How does an antibody grip a surface where charged and greasy side chains sit side by side? That is the problem posed by this site on holo-[acyl-carrier-protein] synthase from Pleomorphochaeta sp. Its helices and loops mix arginines, lysines and acidic residues with leucines and aromatic rings. Covering a nonpolar group is generally favorable, but covering a charge strips away water, and the binder has to offer something in return.

The target sequence: MNKIGVDIVNIERISKLNDYAIKRLFNKVEVDKANSITNEKSRVEFLAGRFAAKEALAKALGVGFTKLIPSEIVITNLDSGQPEIKIEGKTLDAYPNLEMQVSISHDYPCAVAVVLVEDLNGKS

The starting binder, an antibody Fv: VH: QVQLVQSGAEVKKPGASVKVSCKASGYTWYFKSIHWVRQAPGQRLEWMGWIKPKRYRTKYSQKFQGRVTITRDTSASTAYMELSSLRSEDTAVYYCAGPGDADEDYEPPHYWGQGTLVTVSS VL: DIQMTQSPSTLSASVGDRVTITCRASQSIFVFMAWYQQKPGKAPKLLIYDTTEKPSGVPSRFSGSGSGTEFTLTISSLQPDDFATYYCQQEYTYDDTFGQGTKVEIK

Predicted complex (target, then binder):
């Protein structure tokens, strides 16, 4: 067990992001899911939770988004509704051996995420 | 090559309106988001708003909300910016700008029109 | 709203000098910072986006760095073509906020 990260995000600030920032901060899967949410408040809360999770991972690893590409950090839901966090692309190339767990909650005006990460490092 | 060509300079009196055009050519897609930015003499660049190609959604800077209208004519590959209730402080060069050719619009405004000087004087 | 503050407002330099221009955002904009060059009577030209990325055709002497709230544009060896005004811009929110500009003048 290596590191824990937590982040709290003001939901209203997420509503102000431009489309360019959205495309760079979120994976296409997350964007597509957000676009399927018709209620605007729920859609912004959904995005705020994902954003908080990406920030929490960065904090857990002790790096900024100069090392992690936010759109390559992908949060999805299992059939149970439980969130799952994975990385892909160049971010996976840089961190090939992470085991991660995530929990997300929101209560207006905030979303919060906690990430537990273990770097299983060293098979190279 | 992408070009954004703007209408010519205009002289207006206080209280009038001005409508500046921006014709796009050379985009591999028909038209992307178009931004409007102005610059008063000796002042910083000032973002006014944008219009998206899909459903022609617009966003305006709060400073210009209520006075600016941005539209587009897809058949003419042209965007328009109209500023009403002109004041002497609105004397500026008005630019249109659009993103690069990347499919996802990952670049900020890369292509700029030549600018349109609008002079407001009594 | 996110306020962008550039420094210095004016900078005198000679050809060959290393020039550094700083931009501070009033709140974190992550890496969504752009830099533009503008010469008198001309439209702005994009030099840097996403803090460090250069469009094709921008000379190697231009570089950007920073993250969060503090960002810099560096010209490693100033050339005659580089005397111009430089602007930072945040691309994080839909209100695209510009800095007030930095004029680079010949000493």
């Amino acid at each position: 067990m290596n590191k824990i990260g937590v982040d709290i995000v003001n939901i209203e600030r997420i509503s102000k992001l431009n489309d360019y920032a959205i495309k760079r901060l979120f994976n296409k899967v997350e964007v597509d899911k957000a676009n399927s949410i018709t209620n605007e408040k729920s859609r912004v809360e959904f995005l705020a939770g994902r954003f908080a999770a990406k920030e929490a991972l960065a904090k857990a690893l002790g790096v900024g988004f100069t090392k992690l590409i936010p759109s390559e950090i992908v949060i999805t839901n299992l059939d149970s509704g439980q969130p799952e966090i994975k990385i892909e692309g160049k971010t996976l190339d840089a961190y090939p051996n992470l085991e991660m767990q995530v929990s997300i909650s929101h209560d207006y005006p905030c979303a919060v995420a906690v990430v537990l990460v273990e770097d299983l490092n060293g098979k190279s | 090559q992408v070009q954004l060509v703007q209408s010519g300079a205009e002289v207006k009196k206080p209280g009038a309106s001005v409508k500046v055009s921006c014709k796009a050519s050379g985009y591999t897609w028909y038209f992307k988001s178009i931004h409007w930015v102005r610059q008063a003499p000796g002042q910083r660049l000032e973002w006014m708003g944008w219009i998206k190609p899909k459903r022609y959604r617009t966003k305006y800077s709060q400073k210009f909300q209520g006075r600016v209208t941005i539209t587009r004519d897809t058949s003419a590959s042209t965007a328009y910016m109209e500023l009403s209730s002109l004041r002497s402080e609105d004397t500026a060069v008005y630019y249109c700008a659009g993103p690069g050719d990347a499919d996802e619009d990952y670049e900020p405004p890369h292509y700029w029109g030549q600018g349109t000087l609008v002079t407001v004087s009594s | 709203d996110i306020q962008m503050t550039q420094s210095p407002s004016t900078l005198s330099a000679s050809v060959g000098d290393r020039v550094t221009i700083t931009c501070r955002a009033s709140q974190s904009i992550f890496v969504f910072m752009a830099w533009y060059q503008q010469k008198p009577g001309k439209a702005p030209k994009l030099l840097i986006y996403d803090t460090t990325e250069k469009p094709s055709g921008v000379p190697s002497r231009f570089s950007g760095s920073g993250s969060g709230t503090e960002f810099t544009l560096t010209i490693s060896s100033l050339q005659p073509d580089d005397f111009a005004t430089y602007y930072c811009q945040q691309e994080y929110t839909y209100d695209d906020t510009f800095g007030q500009g930095t004029k680079v003048e010949i000493k």

Every structure and every effect on binding described here is a computed estimate, presumably a sensible one, and none has been measured. Binder residues are marked HC for the heavy chain or LC for the light chain, and unmarked residues belong to the target. Numbering runs sequentially along each chain and follows no antibody scheme.

At the start, LC Phe30 in CDR-L1 rests against Phe51, Glu55 and Phe65, while LC Phe32 covers Tyr20, Ala21, Arg24 and Leu25. CDR-L3 runs along the stretch from Lys16 to Asn18. HC Lys52 and HC Arg57 form salt bridges with Asp19, and HC Tyr106 lies against Tyr20 and Lys23. Each design is built from the best one so far, called the baseline, and compared with it.

Q: What does LC p.Tyr49Val do in the framework beside CDR-L2?

A: It leaves predicted binding about the same, so the baseline stays. The tyrosine only grazes Tyr20, and the smaller valine does likewise. Elsewhere, HC Lys52 stops packing against Asp19. A ring with so little hold on the target seems to be dispensable.

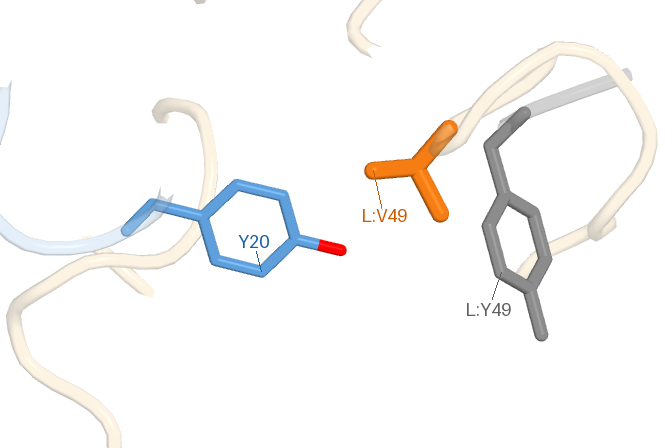
LC p.Tyr49Val beside target Tyr20, with the old side chain in gray, the new one in orange and the target in blue. Dashes in these pictures mark polar contacts in a single prediction; a bond that most other predictions lack is treated as absent in the text.

Q: What happens when HC p.Tyr106Ser puts a small polar side chain into CDR-H3?

A: The design is level with the baseline by the score and is not kept. The tyrosine lies against Tyr20 and Lys23, whereas serine only brushes Tyr20. HC Lys52 also loses its packing and salt bridge with Asp19, while LC Phe30 gains contact with Pro70. Either the lost contacts are worth little or the gain offsets them.

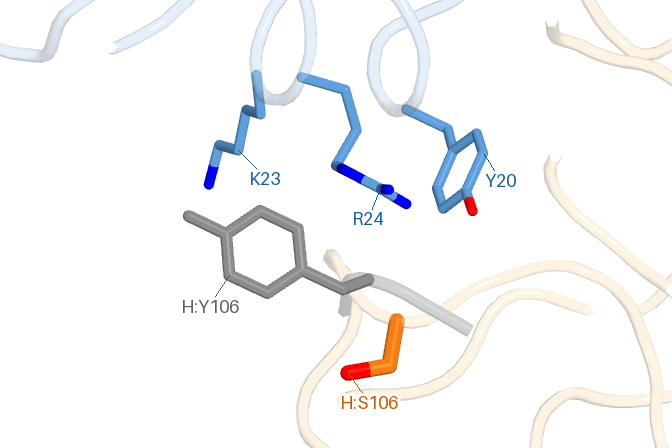
HC p.Tyr106Ser with target Tyr20, Lys23 and Arg24.

Q: How about HC p.Tyr106Phe, which removes only the hydroxyl?

A: Predicted binding is essentially unchanged, and the tyrosine stays. Phenylalanine sits against Tyr20 and Lys23 just as its predecessor does. The hydroxyl has no hydrogen bond to the target to lose, which probably explains the tie.

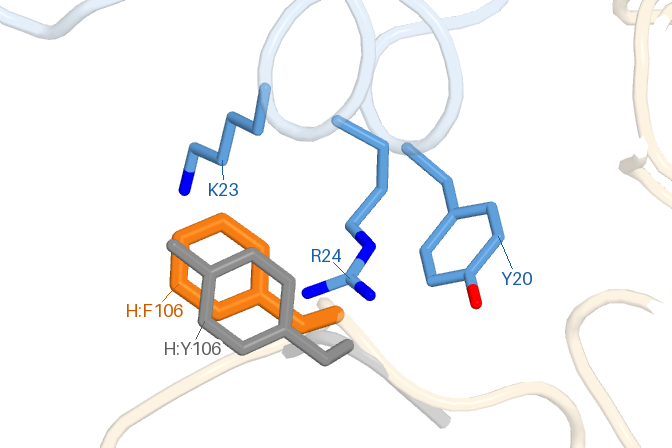
HC p.Tyr106Phe with target Tyr20, Lys23 and Arg24.

Q: In CDR-L1, what comes of exchanging a ring for an acid with LC p.Phe32Asp?

A: This edit is predicted to impair binding and is dropped. The phenylalanine spans Tyr20, Ala21, Arg24 and Leu25 on a target helix. With aspartate, the binder cannot be placed reliably, so there are no new contacts to interpret. An acid might look like a partner for Arg24, but a short, strongly hydrated side chain is probably a poor cover for Ala21 and Leu25.

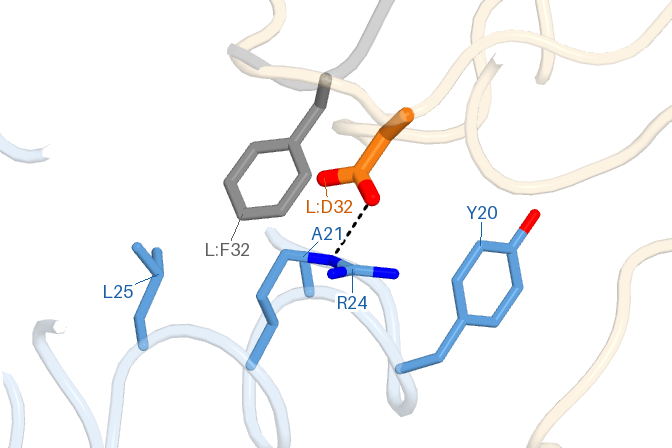
LC p.Phe32Asp with target Tyr20, Ala21, Arg24 and Leu25.

Q: What is the joint effect of HC p.Asp105Ser in CDR-H3 and LC p.Ser28Ala in CDR-L1?

A: The pair is neutral by the score, and neither edit is carried forward. HC position 105 has no stable contact with the target as either residue. LC Ser28 skims Arg13, and alanine gives up even that, while HC Pro108 comes to rest on Tyr20. Both edits appear to act at the margins of this interface.

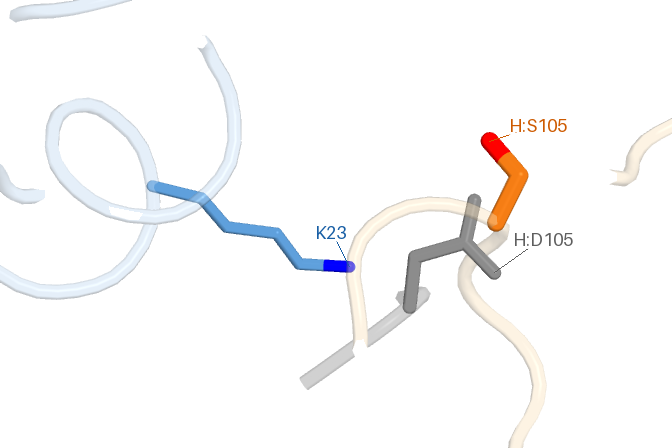
HC p.Asp105Ser with target Lys23.

Q: How does a negative charge fare in CDR-H3, with HC p.Tyr106Glu?

A: It makes no clear difference to predicted binding, and the baseline holds. Packing against Tyr20 and Lys23 gives way to a backbone hydrogen bond to Arg24. HC Lys52 no longer packs against Asp19, nor LC Phe30 against Glu55. With tyrosine, serine, phenylalanine and glutamate all performing alike, this position seems to ask little of its side chain.

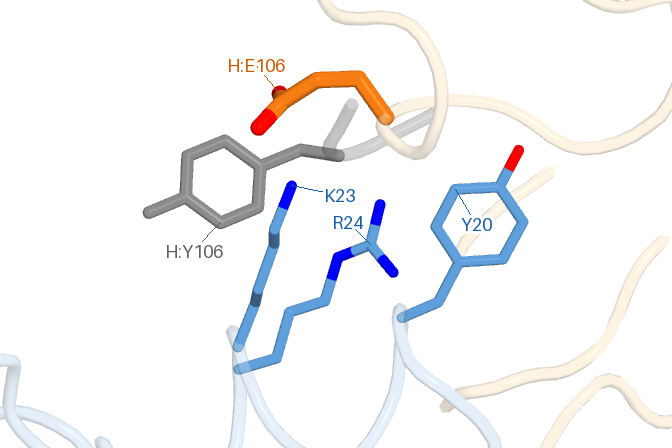
HC p.Tyr106Glu with target Tyr20, Lys23 and Arg24.

Q: What if LC p.Phe32Leu replaces the CDR-L1 ring with an aliphatic side chain?

A: The design roughly matches the baseline by the score and does not replace it. Leucine keeps the contacts with Ala21, Arg24 and Leu25 but lets go of Tyr20, which HC Pro108 picks up. LC Ser28 gains a backbone hydrogen bond to Arg13 and LC Phe30 reaches Pro70, while HC Lys52 loses its packing against Asp19. Set beside the aspartate result, this suggests that nonpolar bulk matters more here than aromaticity.

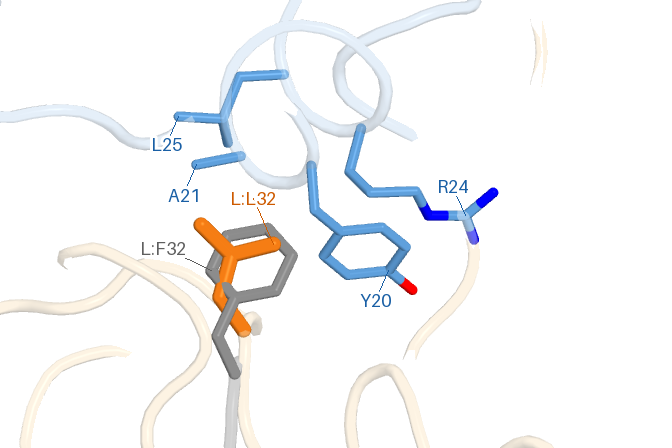
LC p.Phe32Leu with target Tyr20, Ala21, Arg24 and Leu25.

Q: What does a similar exchange do in CDR-L3, with LC p.Tyr92Leu?

A: It is predicted to improve binding greatly, and this design becomes the baseline. Both residues lie against Leu17 and share a backbone-to-backbone hydrogen bond with Asn18, so the contacts do not explain the gain. One possibility is that a compact, branched side chain fits beside Leu17 more comfortably than a long ring with a polar tip.

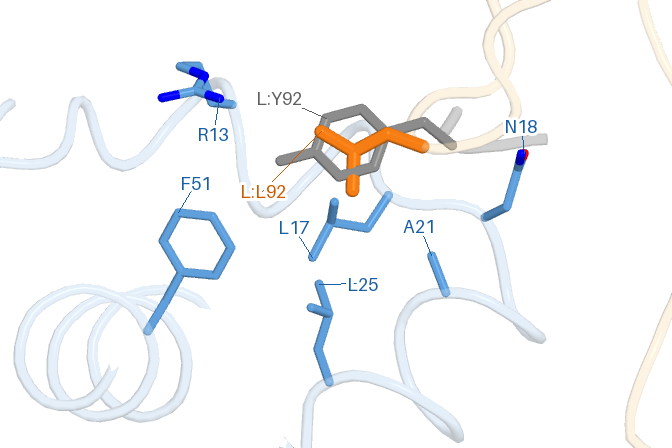
LC p.Tyr92Leu with target residues including Leu17, Asn18, Leu25 and Phe51.

Q: What follows from combining HC p.Glu107Asp in CDR-H3 with LC p.Phe32Ser in CDR-L1?

A: The result is inferior by the score, and both edits are discarded. The HC aspartate settles against Tyr20, where the glutamate has no lasting contact. The LC serine hydrogen bonds to Arg24 but surrenders the ring's packing across Tyr20, Ala21, Arg24 and Leu25. Nearby, LC Val31 meets Phe65 and LC Leu92 meets Leu25. Loss of nonpolar cover would fit the other results at LC position 32, although this design cannot separate the two edits.

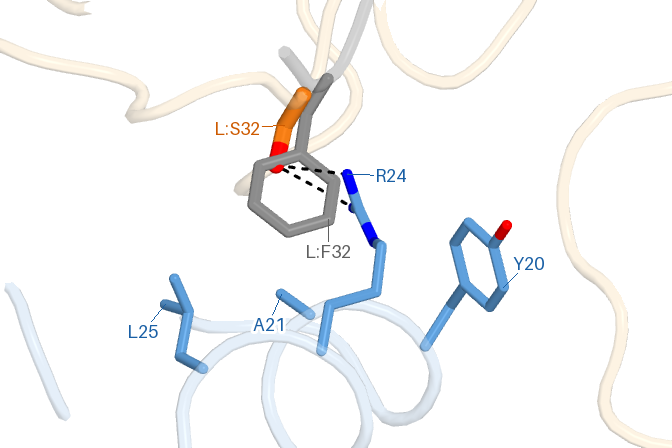
LC p.Phe32Ser with target Tyr20, Ala21, Arg24 and Leu25.

Q: How does the site respond to an added acid in CDR-L3, LC p.Thr93Glu?

A: The design is superior by the score and takes over as the baseline. Glutamate keeps the threonine's packing against Lys16 and adds a salt bridge to Arg13. Around it, LC Ser28 gains a hydrogen bond to Glu55, LC Val31 contacts Phe65 and LC Leu92 contacts Leu25, though LC Asp1 loses a salt bridge with Lys16. A long acidic side chain plausibly suits this corner because Arg13 and Lys16 are both positive.

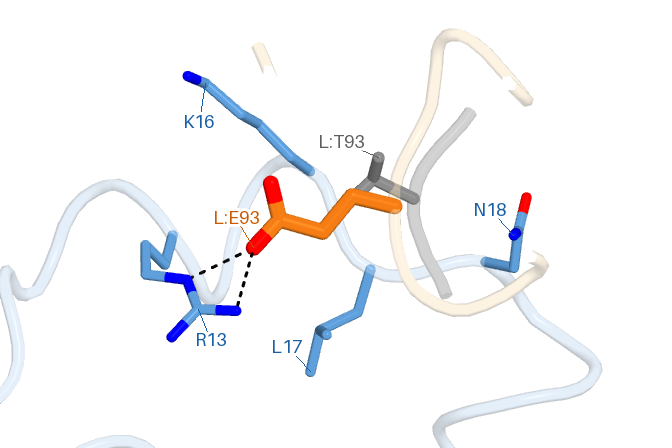
LC p.Thr93Glu with target Arg13, Lys16, Leu17 and Asn18.

Q: What does an extra hydroxyl do in CDR-L1, with LC p.Phe30Tyr?

A: The edit is predicted to impair binding, so phenylalanine stays. In the current baseline, that ring nestles among Leu25, Phe51, Glu55, Phe65 and Pro70. Tyrosine adds a hydrogen bond to Glu55 but loses Leu25 and Pro70. LC Ser28 also loses its own bond to Glu55, and LC Gln27 loses its hydrogen bond and packing with Arg13. Accommodating the hydroxyl may shift the loop, costing more than the new bond returns.

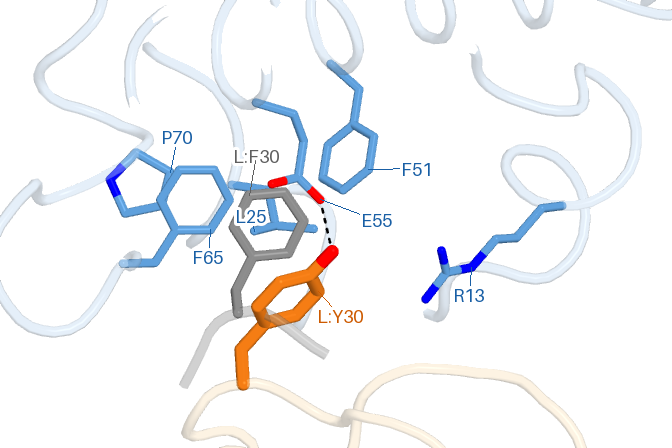
LC p.Phe30Tyr with target Arg13, Leu25, Phe51, Glu55, Phe65 and Pro70.

Q: What is the effect of lengthening a CDR-H3 acid with HC p.Asp103Glu?

A: Predicted binding holds steady, and the edit is not adopted. Neither side chain engages the target in a sustained way, and the charge is the same, so there is presumably little for the interface to register.

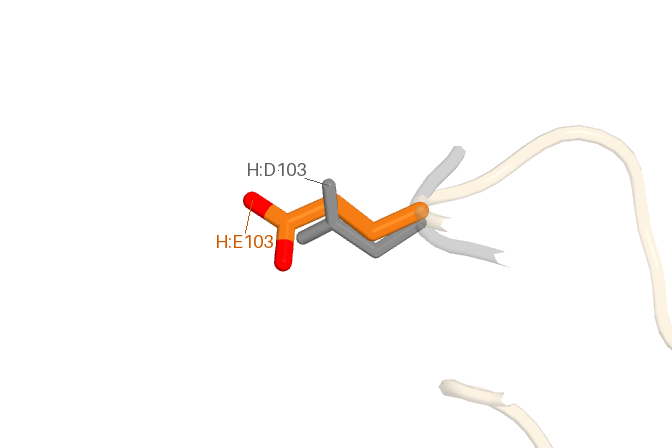
HC p.Asp103Glu, with no target residue near enough to be drawn.

Q: How do HC p.Asp105Phe and HC p.Glu107Gly play out together in that loop?

A: They make the design inferior by the score, and the baseline is unchanged. Both original acids lightly brush Tyr20. The glycine still does, the phenylalanine finds no stable contact, and HC Pro108 gains packing against Tyr20. These small shifts do not account for the decline. Removing two negative charges near a basic helix could matter, as could a more flexible loop, but neither edit can be singled out.

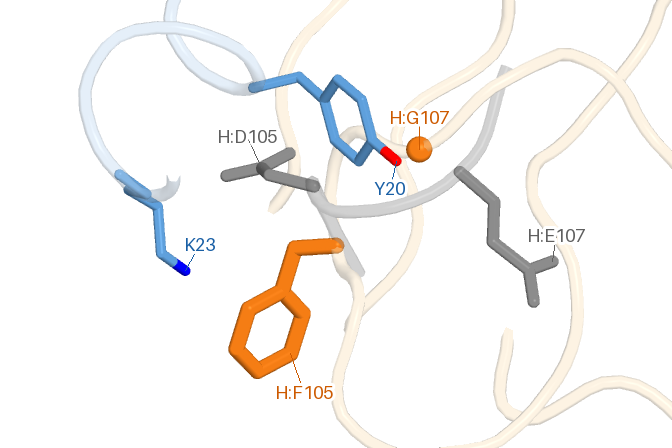
HC p.Asp105Phe and HC p.Glu107Gly with target Tyr20 and Lys23.

Q: Where does LC p.Tyr94Ile in CDR-L3 leave the design?

A: It is on a par with the baseline by the score, and tyrosine is retained. Packing moves from Leu17 and Asn18 to Lys16 and Asn18, while the backbone-to-backbone hydrogen bond with Lys16 persists. That bond needs no particular side chain, which may be why the exchange is tolerated.

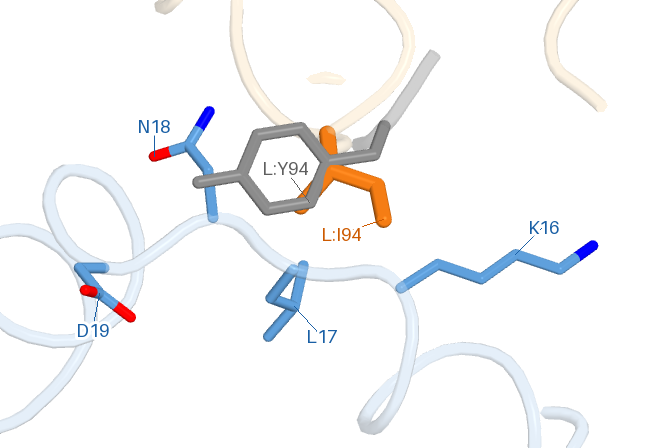
LC p.Tyr94Ile with target Lys16, Leu17, Asn18 and Asp19.

Q: What happens when LC p.Glu93Arg reverses a charge in CDR-L3?

A: It is predicted to impair binding severely, and glutamate stays. The salt bridge with Arg13 disappears, and although arginine still lies against Lys16, it now brings two positive charges close together. LC Arg93 and LC Tyr94 gain backbone hydrogen bonds to Asn18, while LC Leu92 loses Leu25. The order at this position, glutamate above threonine and arginine far below glutamate, points to charge complementarity as the likely cause.

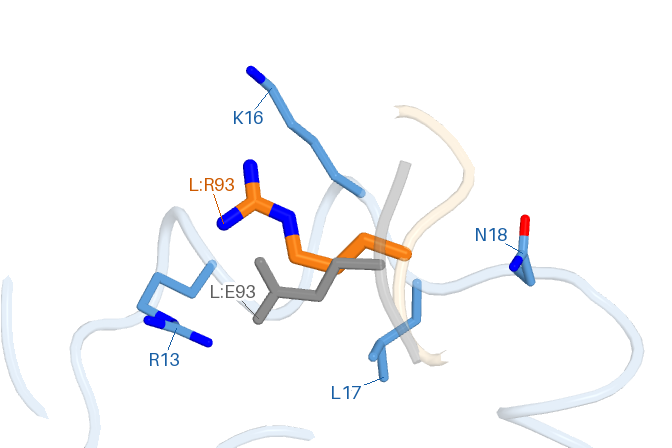
LC p.Glu93Arg with target Arg13, Lys16, Leu17 and Asn18.

Q: What comes of pairing HC p.Phe31Lys in CDR-H1 with LC p.Glu91His in CDR-L3?

A: Together they are predicted to improve binding, and both enter the baseline. HC position 31 makes no consistent target contact before or after. The LC histidine keeps the glutamate's backbone hydrogen bond to Asn18 and adds packing against Tyr20. Further contacts form between HC Tyr106 and Asn18, LC Asp50 and Tyr20, and LC Glu93 and Leu17. A histidine ring beside Tyr20 is an appealing explanation, but neither edit is tested alone, so the credit belongs to the pair.

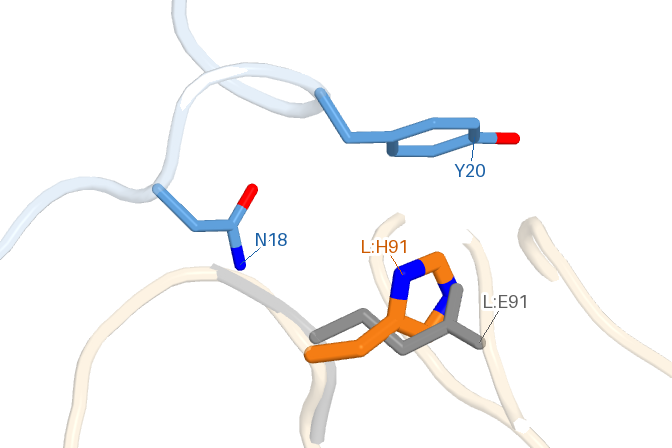
LC p.Glu91His with target Asn18 and Tyr20.

Q: How does HC p.Asp103Glu behave on this updated baseline?

A: Once more the design is about equal by the score, and aspartate remains. This CDR-H3 position still has no persistent contact with the target, whichever acid occupies it.

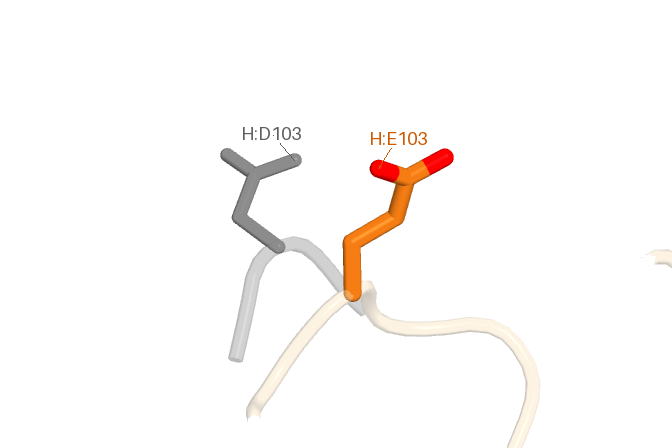
HC p.Asp103Glu, with no target residue close enough to appear.

The best design overall carries HC p.Phe31Lys with LC p.Glu91His, LC p.Tyr92Leu and LC p.Thr93Glu. It is far superior to the start by the score, and its interface is predicted with confidence.

Its sequence: VH: QVQLVQSGAEVKKPGASVKVSCKASGYTWYKKSIHWVRQAPGQRLEWMGWIKPKRYRTKYSQKFQGRVTITRDTSASTAYMELSSLRSEDTAVYYCAGPGDADEDYEPPHYWGQGTLVTVSS VL: DIQMTQSPSTLSASVGDRVTITCRASQSIFVFMAWYQQKPGKAPKLLIYDTTEKPSGVPSRFSGSGSGTEFTLTISSLQPDDFATYYCQQHLEYDDTFGQGTKVEIK

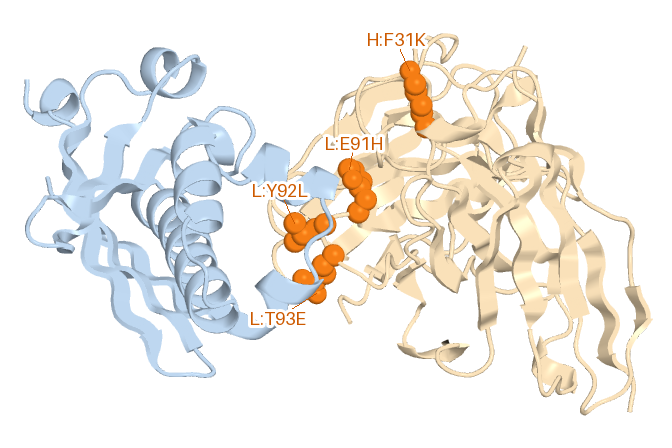
The whole final complex, with the target in pale blue, the binder in pale orange and the side chains that differ from the start as orange spheres.

The predictions favor a binder whose light chain carries most of the interface. In CDR-L1, they favor nonpolar side chains: phenylalanine at LC position 30, among Leu25, Phe51, Phe65 and Pro70, and phenylalanine or leucine at LC position 32, over Ala21, Arg24 and Leu25. In CDR-L3, they favor leucine at LC position 92 against Leu17 and glutamate at LC position 93 facing Arg13 and Lys16, with backbone hydrogen bonds holding the loop along Lys16 and Asn18. Histidine at LC position 91, beside Tyr20, is favored in company with lysine at HC position 31.

The heavy chain adds modelled salt bridges from HC Lys52 to Asp19 and from HC Glu104 to Arg24, though no edit probes them directly. HC position 106 and LC positions 49 and 94 tolerate the replacements tried. The changes to avoid, by these predictions, are a positive charge at LC position 93, a tyrosine at LC position 30, a small polar or acidic residue at LC position 32, and the joint replacement of the acids at HC positions 105 and 107 with phenylalanine and glycine.